# Varying a nanobody against a DUF4314 protein

The target is a DUF4314 domain-containing protein from Eubacteriales.

Target sequence: MNANQWNYRVQYARDHYPPGTRVRLLNMPDDPQPIPPGTTGTVLAVDDAGQLLMNWDNGRALSLLPGTDSFEVISRPKAKDVQRHKGEAR

Starting nanobody, numbered sequentially rather than by an antibody scheme: EVQLVESGGGLVQPGRSLTLSCAASGFTVSTYVMGWYRQAPGKQRELVAAIGGGDISYADSVKGRFTISRDNAKNSIYLQMNSLRPEDTALYYCAALRVEGDDAEYYWGQGTQVTVSS

Predicted structure:
Amino acid sequence: MNANQWNYRVQYARDHYPPGTRVRLLNMPDDPQPIPPGTTGTVLAVDDAGQLLMNWDNGRALSLLPGTDSFEVISRPKAKDVQRHKGEAR
Amino acid sequence: EVQLVESGGGLVQPGRSLTLSCAASGFTVSTYVMGWYRQAPGKQRELVAAIGGGDISYADSVKGRFTISRDNAKNSIYLQMNSLRPEDTALYYCAALRVEGDDAEYYWGQGTQVTVSS
Repeated sequence: MNANQWNYRVQYARDHYPPGTRVRLLNMPDDPQPIPPGTTGTVLAVDDAGQLLMNWDNGRALSLLPGTDSFEVISRPKAKDVQRHKGEAR
Repeated sequence: EVQLVESGGGLVQPGRSLTLSCAASGFTVSTYVMGWYRQAPGKQRELVAAIGGGDISYADSVKGRFTISRDNAKNSIYLQMNSLRPEDTALYYCAALRVEGDDAEYYWGQGTQVTVSS
């Protein structure tokens, strides 16, 4: 796989699963200690391998593999600027 | 009101160190997932480090050089950046993740600039 094909796959995941994306796990095959089906979690980032770095609601941090694991998006992120940039020149 | 105030950015030579600070108010940092993200011109914002939930996470490009930490008494998080490289040049953002039911919200600071140049 060349760098352009790899970057396209990673960019696809970054475009569809930005930080704050909420998901519900449906199936996680072939993991020795899988996240239980039905567990919800929040995407923190997409790594350079296209895996979703997770904060699962049950306290686990196991990555989510979009090409392998089954999941559904349950809400989209709301990004808020929690500071109107005190000291920002306006 | 939730506020995140970053500080500690600056212009430094390659190989040097900087410490970024993020003071939080309106919530307790120990109860949120906190993180540092960065964005270079023309690039997407990317995770640098996160703390909270189940673990500490680092981007592969900073592992072994950067350390995220949390000081609950000061309600602050920090990013210790060692062995800085020109490619670390970016606007660094403090972020907090709040989960409410099925929804999540990210809160972002305004950022602090780090420039690594000869």

Every structure and binding outcome here is computed, not measured.

## Trial 1

What do D55E, A104G and Y107H do to the starting nanobody?

Predicted affinity falls sharply, so the start remains the parent sequence. In the binder's CDR3 loop, A104 rests against target R22 and Y107 against target K80 and V82, while D55 in CDR2 grazes target A61. The variant cannot be placed reliably. Smaller side chains at 104 and 107 may cost packing, but no single mutation can be blamed.

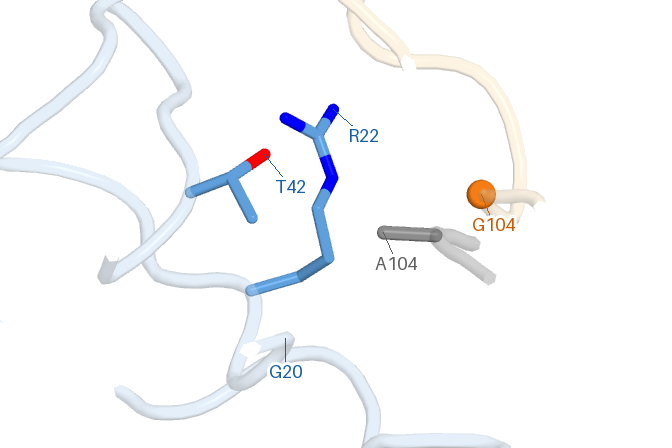
A104G laid onto the parent pose, with the old side chain gray, the new one orange and target G20, R22 and T42 blue. Only one of the repeated predictions is pictured each time, with dashes for its possible hydrogen bonds; the text counts only contacts that most of the models share.

## Trial 2

How does the nanobody fare with S57L, E100G and D102S?

Computed binding goes down steeply. Neither S57 in CDR2 nor E100 in CDR3 has a lasting contact, but D102 lies against target I74 and hydrogen-bonds through its backbone to target R22 and S75. No dependable pose emerges; a shorter side chain and an extra glycine may loosen this part of CDR3.

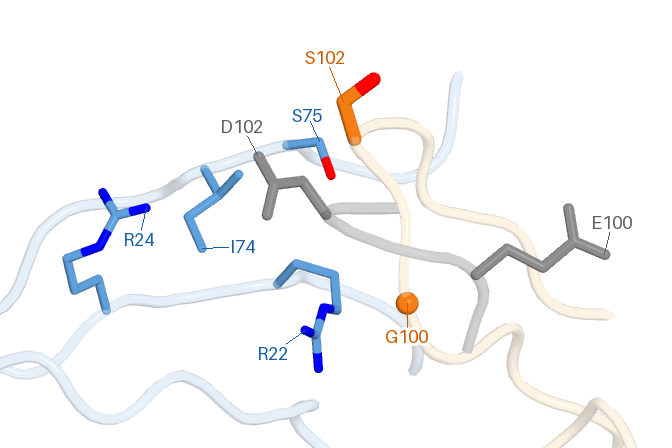
D102S and E100G with target R22, R24, I74 and S75.

## Trial 3

What follows from G54S, A104L and Y106A?

The set is predicted to destabilize the complex greatly. In the parent sequence, G54 in CDR2 makes a backbone hydrogen bond with target G59. Binder Y106 covers target P19 and G20 and pairs its backbone with target K80 and K78. Alanine removes the ring, and leucine may crowd position 104, though the variant's placement is uncertain.

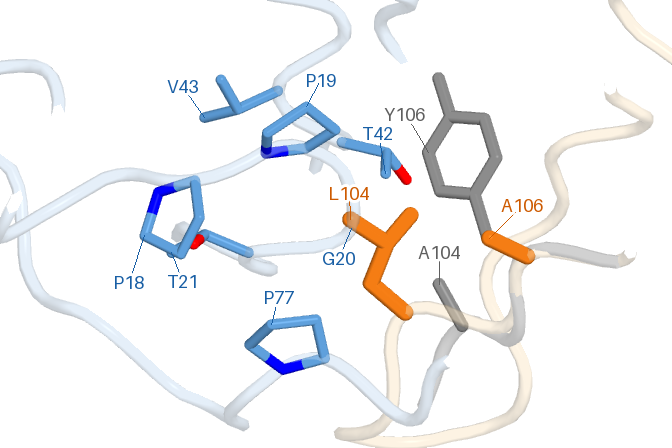
A104L and Y106A laid onto the parent pose, near target P19, G20, T42 and P77.

## Trial 4

Do G52Y, G53L and Y106R help or hurt?

Predicted affinity decreases markedly. The two CDR2 glycines make little contact, with only G53 brushing target N55 and G59. The new contacts are unresolved, but bulky replacements could strain that loop, and arginine brings charge to the uncharged patch at target P19 and G20.

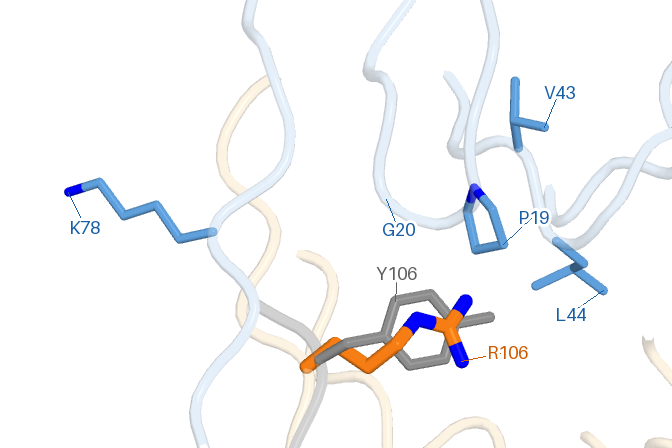
Y106R overlaid on the parent pose beside target P19, G20, L44 and K78.

## Trial 5

What is the effect of L97Y, D102E and Y106E?

These CDR3 mutations are computed to be unfavorable, though less severely than the earlier sets. They replace binder L97, which leans on target T42, along with the side chains that meet target I74 and P19. The pose is again unsettled. Glutamate is plausibly a poor substitute for an aromatic ring against proline.

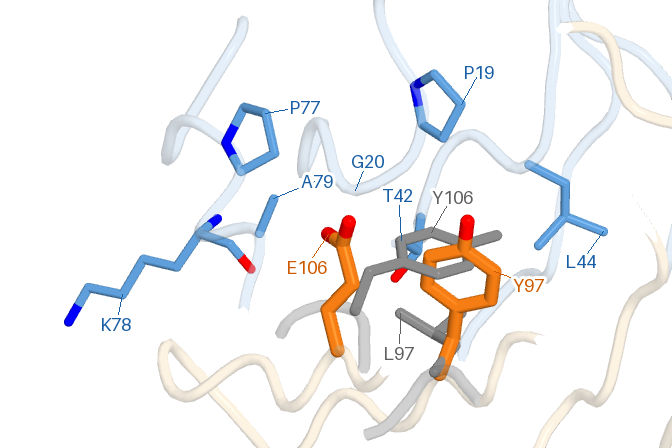
Y106E and L97Y laid onto the parent pose, with target P19, G20, T42 and L44.

## Trial 6

What happens with V33T, V99P and Y106V?

Predicted affinity rises, and this variant becomes the parent sequence. In CDR1, V33 only skims target L44 and N55, whereas T33 packs against L44 and hydrogen-bonds to N55. Threonine keeps valine's branched shape and adds a hydroxyl, which seems to suit this mixed surface.

P99 keeps the same faint contacts and may stiffen CDR3. V106 loses tyrosine's close packing and the backbone bonds there, while framework Y37 gains target P19 and framework Q44 bonds to target D15. The credit belongs to the whole set.

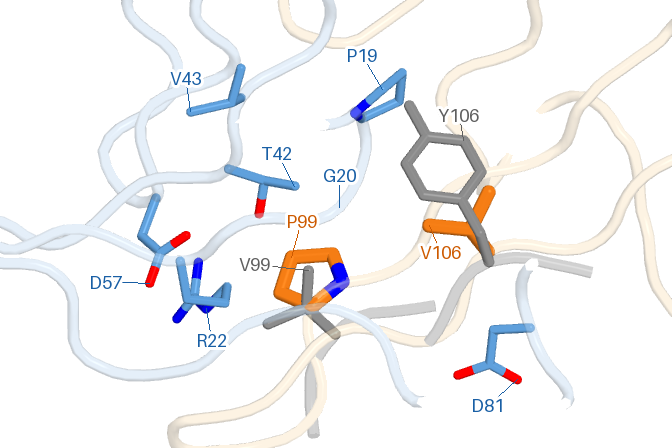
Y106V and V99P with target P19, G20, R22, T42 and D57.

## Trial 7

How do P99G, D102S and A104G affect the complex?

They are predicted to destabilize it strongly. In the parent sequence, the D102 backbone bonds to target S75 and A104 sits against target G20 and R22. The variant has no trustworthy pose, perhaps because two more glycines make CDR3 too flexible.

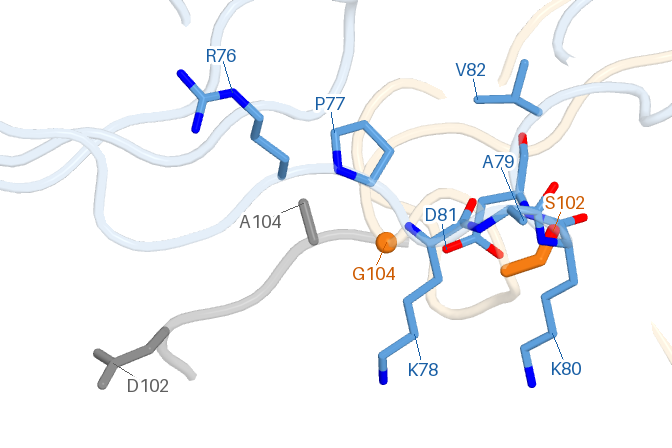
A104G and D102S overlaid on the parent pose, with target R76 through V82.

## Trial 8

What comes of G53A, P99M and G101A?

Computed binding goes up, and all three mutations enter the parent sequence. A53 and M99 each add a light touch on target N55, and A101 keeps the backbone bond to target R22. The binder also shifts, so that its T33 packs against target N55 and its L47 and A50 against target L44, while D102 loses its bond to target S75. Better cover of the nonpolar L44 may matter more than the new side chains' own contacts.

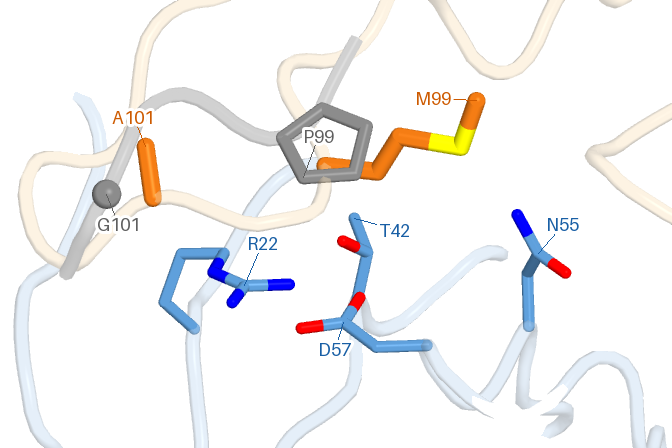
P99M and G101A with target R22, T42, N55 and D57.

## Trial 9

Which way do A53G, S57R and A101G move predicted affinity?

It falls a long way. Where S57 only grazes target L44 and A61, R57 packs against both and bonds to the backbone of target M54. However, G53 loses touch with target N55, G101 lacks the bond to target R22, and the shifted binder withdraws Y37 and L47 from target L44. These losses appear to outweigh the gains.

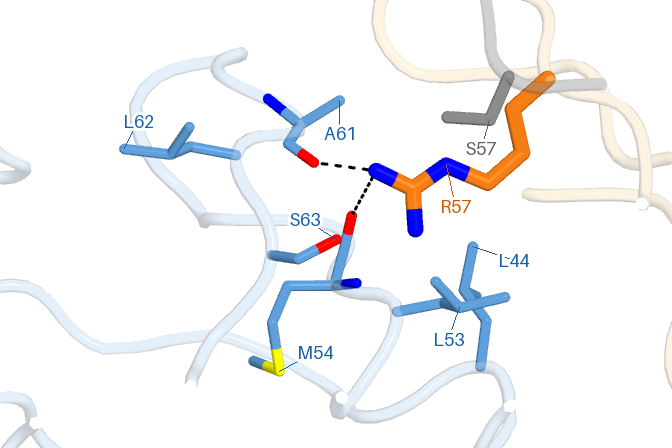
S57R among target L44, L53, M54 and A61.

## Trial 10

What do L97I, E100G and D102S change?

Predicted affinity decreases greatly. Binder L97 now nestles among target P19, G20, T42 and L44, a fit that isoleucine fails to keep, possibly because it branches closer to the backbone. G100 gives up the packing and backbone bond to target D57, and S102 scarcely reaches target I74. New contacts with target V82 and Q83 apparently do not compensate.

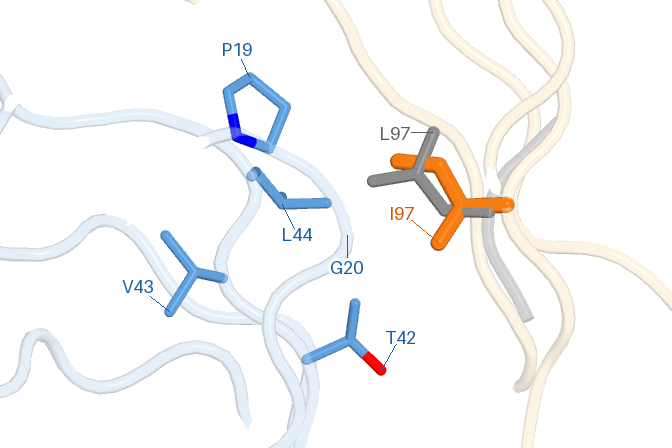
L97I beside target P19, G20, T42 and L44.

## Trial 11

How does the parent sequence respond to D102Y, A104Y and V106K?

Computed binding goes far down. Beforehand, D102 meets target I74, A104 lies along target S75 to P77, and V106 contacts target G20 and P77. The variant finds no clear position. Two large rings and a long, charged lysine may be too much for this closely fitted stretch.

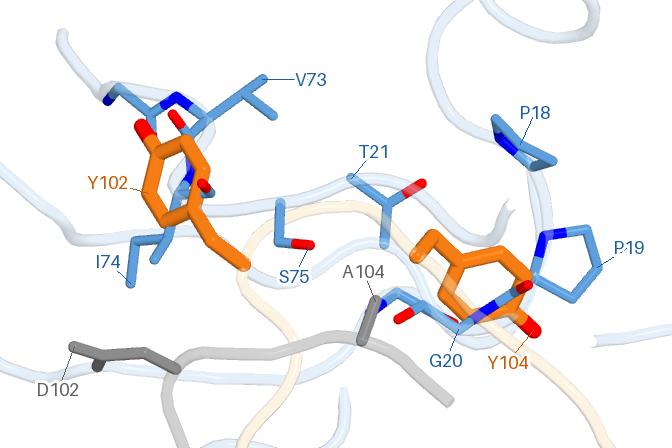
A104Y and D102Y laid onto the parent pose, near target P19, G20, I74 and S75.

## Trial 12

Are G52K, A101T and E105T favorable or unfavorable?

The combination is computed to be highly unfavorable. K52 packs against target N55, which glycine only brushes, but T101 loses the backbone bond to target R22, and T105 stays peripheral. As the pose moves, binder T33 loses packing on target N55 and binder R98 its bond to target T42. Lysine's contact may come at the expense of existing ones.

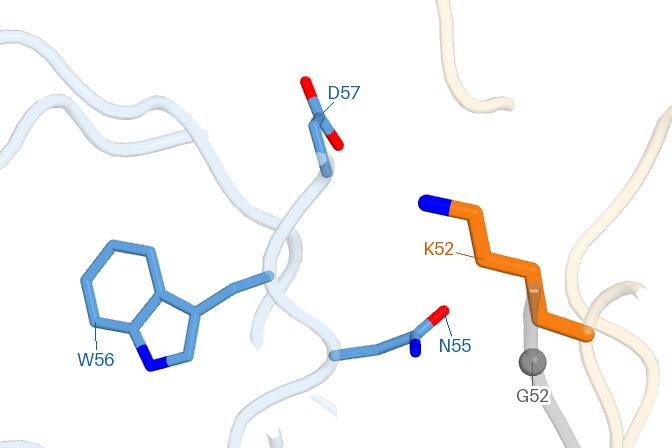
G52K with target N55, W56 and D57.

## Trial 13

What results from D55E, L97I and E100K?

Predicted affinity falls heavily. In the parent sequence, D55 lies against target R60 and A61 and bonds to the A61 backbone, while E100 contacts target D57. A longer acid may misplace that bond, and isoleucine may again fit poorly at 97. Lysine might be expected to suit target D57, but without a reliable pose its role is unclear.

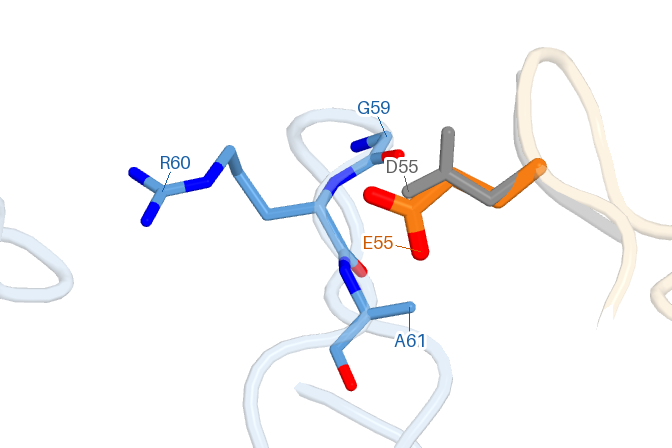
D55E overlaid on the parent pose beside target G59, R60 and A61.

## Trial 14

How do S57Y, L97V and E100L fare?

They are predicted to destabilize the complex severely, and no convincing pose is found. Valine may be too short to fill leucine's place between target P19 and L44. The other mutations put largely nonpolar bulk near target A61 and D57, with effects that cannot be separated.

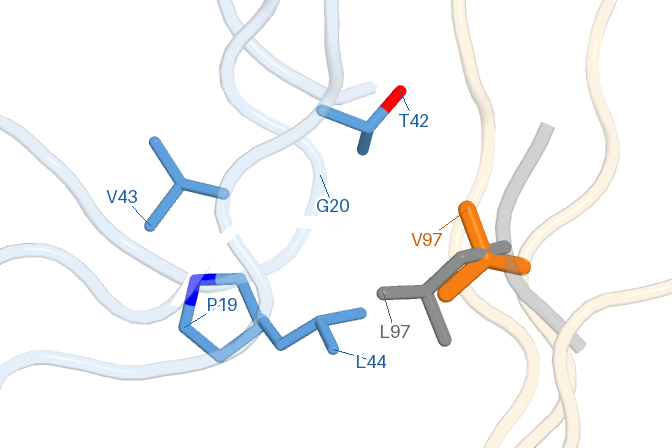
L97V with target P19, G20, T42 and L44.

## Trial 15

What happens with S57R, M99P and A101G?

Predicted affinity increases, making this the new parent sequence. In place of serine's faint contacts, R57 hydrogen-bonds to target N55 and the M54 backbone, a job suited to arginine's reach and several donors. P99 touches lightly, and G101 keeps the bond to target R22. The pose shifts, and framework Q44 bonds to target D15 and the Q11 backbone.

Trial 9 also contains S57R and A101G, but with G53 and M99 instead of A53 and P99. One or both of those positions must account for the opposite outcomes.

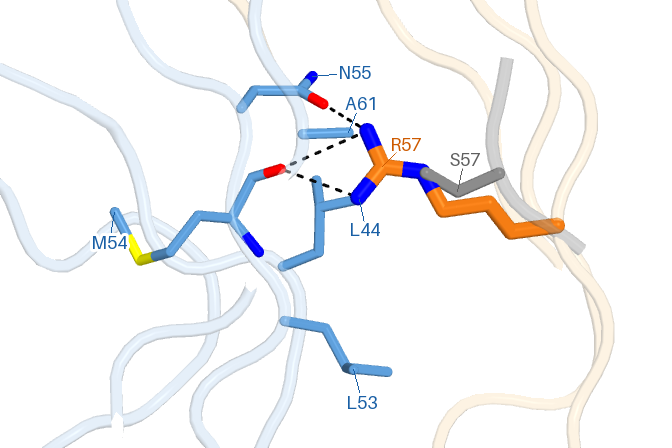
S57R with target L44, M54, N55 and A61.

## Trial 16

What is the effect of R57Y, L97F and A104D?

Computed binding goes down sharply, and the binder's placement becomes uncertain. Tyrosine is unlikely to reproduce arginine's bonds to target M54 and N55. Phenylalanine may crowd the spot where L97 meets target P19. Aspartate could attract target R22, but may not fit where A104 tucks against that residue and target G20.

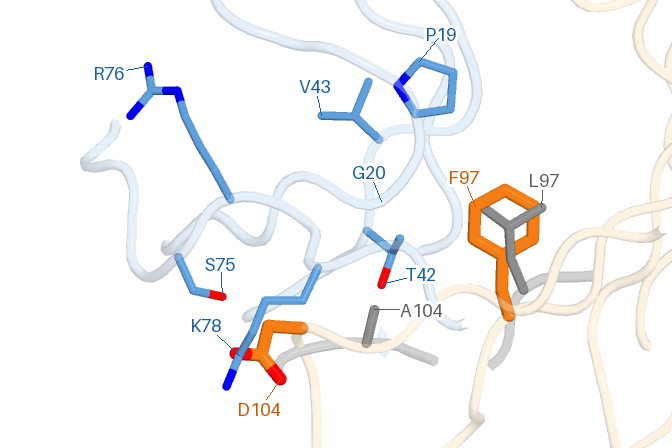
L97F and A104D with target P19, G20, T42 and S75.

## Trial 17

Do T33N, A50G and D103R help or hurt?

Predicted affinity decreases, so the parent sequence stays. N33 loses threonine's hold on target L44 and N55, and G50 in CDR2 only skims the target. The binder adopts a different pose, in which R103 trades aspartate's bond to target S75 for salt bridges with target D31 and D69 and packing on target M28, L62 and L65. These attractive contacts seem not to repay the loss of the original arrangement.

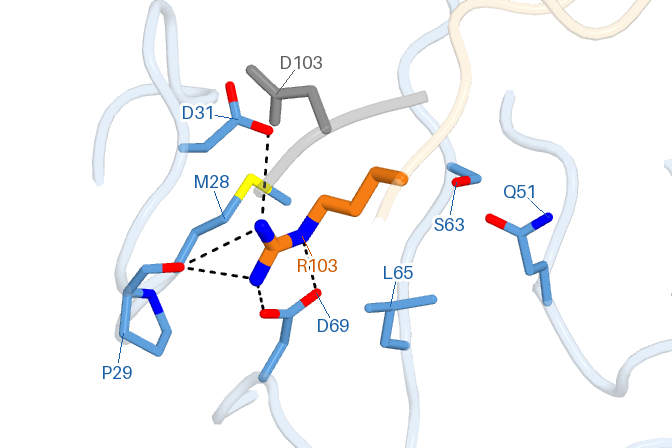
D103R with the old binder laid onto the new pose, near target M28, D31, L65 and D69.

## What the predictions favor

The best design is that of trial 15, with predicted affinity far above the start. It carries V33T, G53A, S57R, V99P and Y106V.

Final sequence: EVQLVESGGGLVQPGRSLTLSCAASGFTVSTYTMGWYRQAPGKQRELVAAIGAGDIRYADSVKGRFTISRDNAKNSIYLQMNSLRPEDTALYYCAALRPEGDDAEVYWGQGTQVTVSS

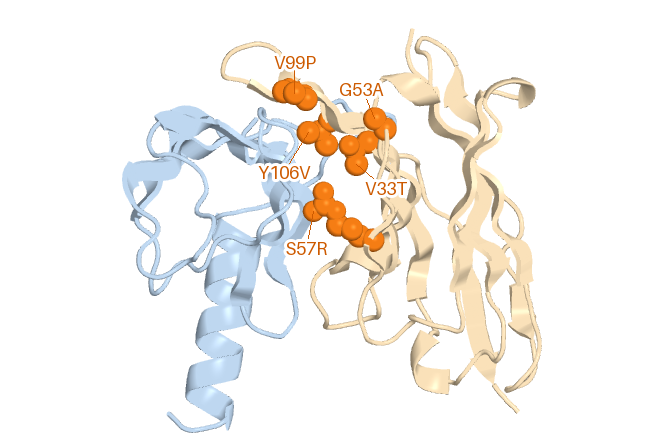
The final complex, with the target pale blue, the binder pale orange and side chains that differ from the start as orange spheres.

Against the target's strands, the predictions favor compact packing joined to hydrogen bonds. Binder T33 serves target L44 and N55, and a long donor, R57, reaches target M54 and N55 when accompanied by A53 and P99. The framework also carries much of the interface: aromatic Y37 and W108 meet target P19, nonpolar L47 meets target A45, and polar Q44 bonds to target Q11 and D15 on a helix.

In CDR3, they favor leucine at 97 against target P19, a small alanine at 104 against target G20 and R22, and a G101–D102–D103 stretch that hydrogen-bonds to target R22 and S75. Uncharged valine is accepted at 106.

They disfavor sets that replace binder L97, E100, D102 or A104, add bulk at 52, or put a charge at 106. Because the mutations come in groups, these are patterns rather than isolated effects. Above all, the predictions argue against gaining one appealing contact at the cost of the surrounding interface.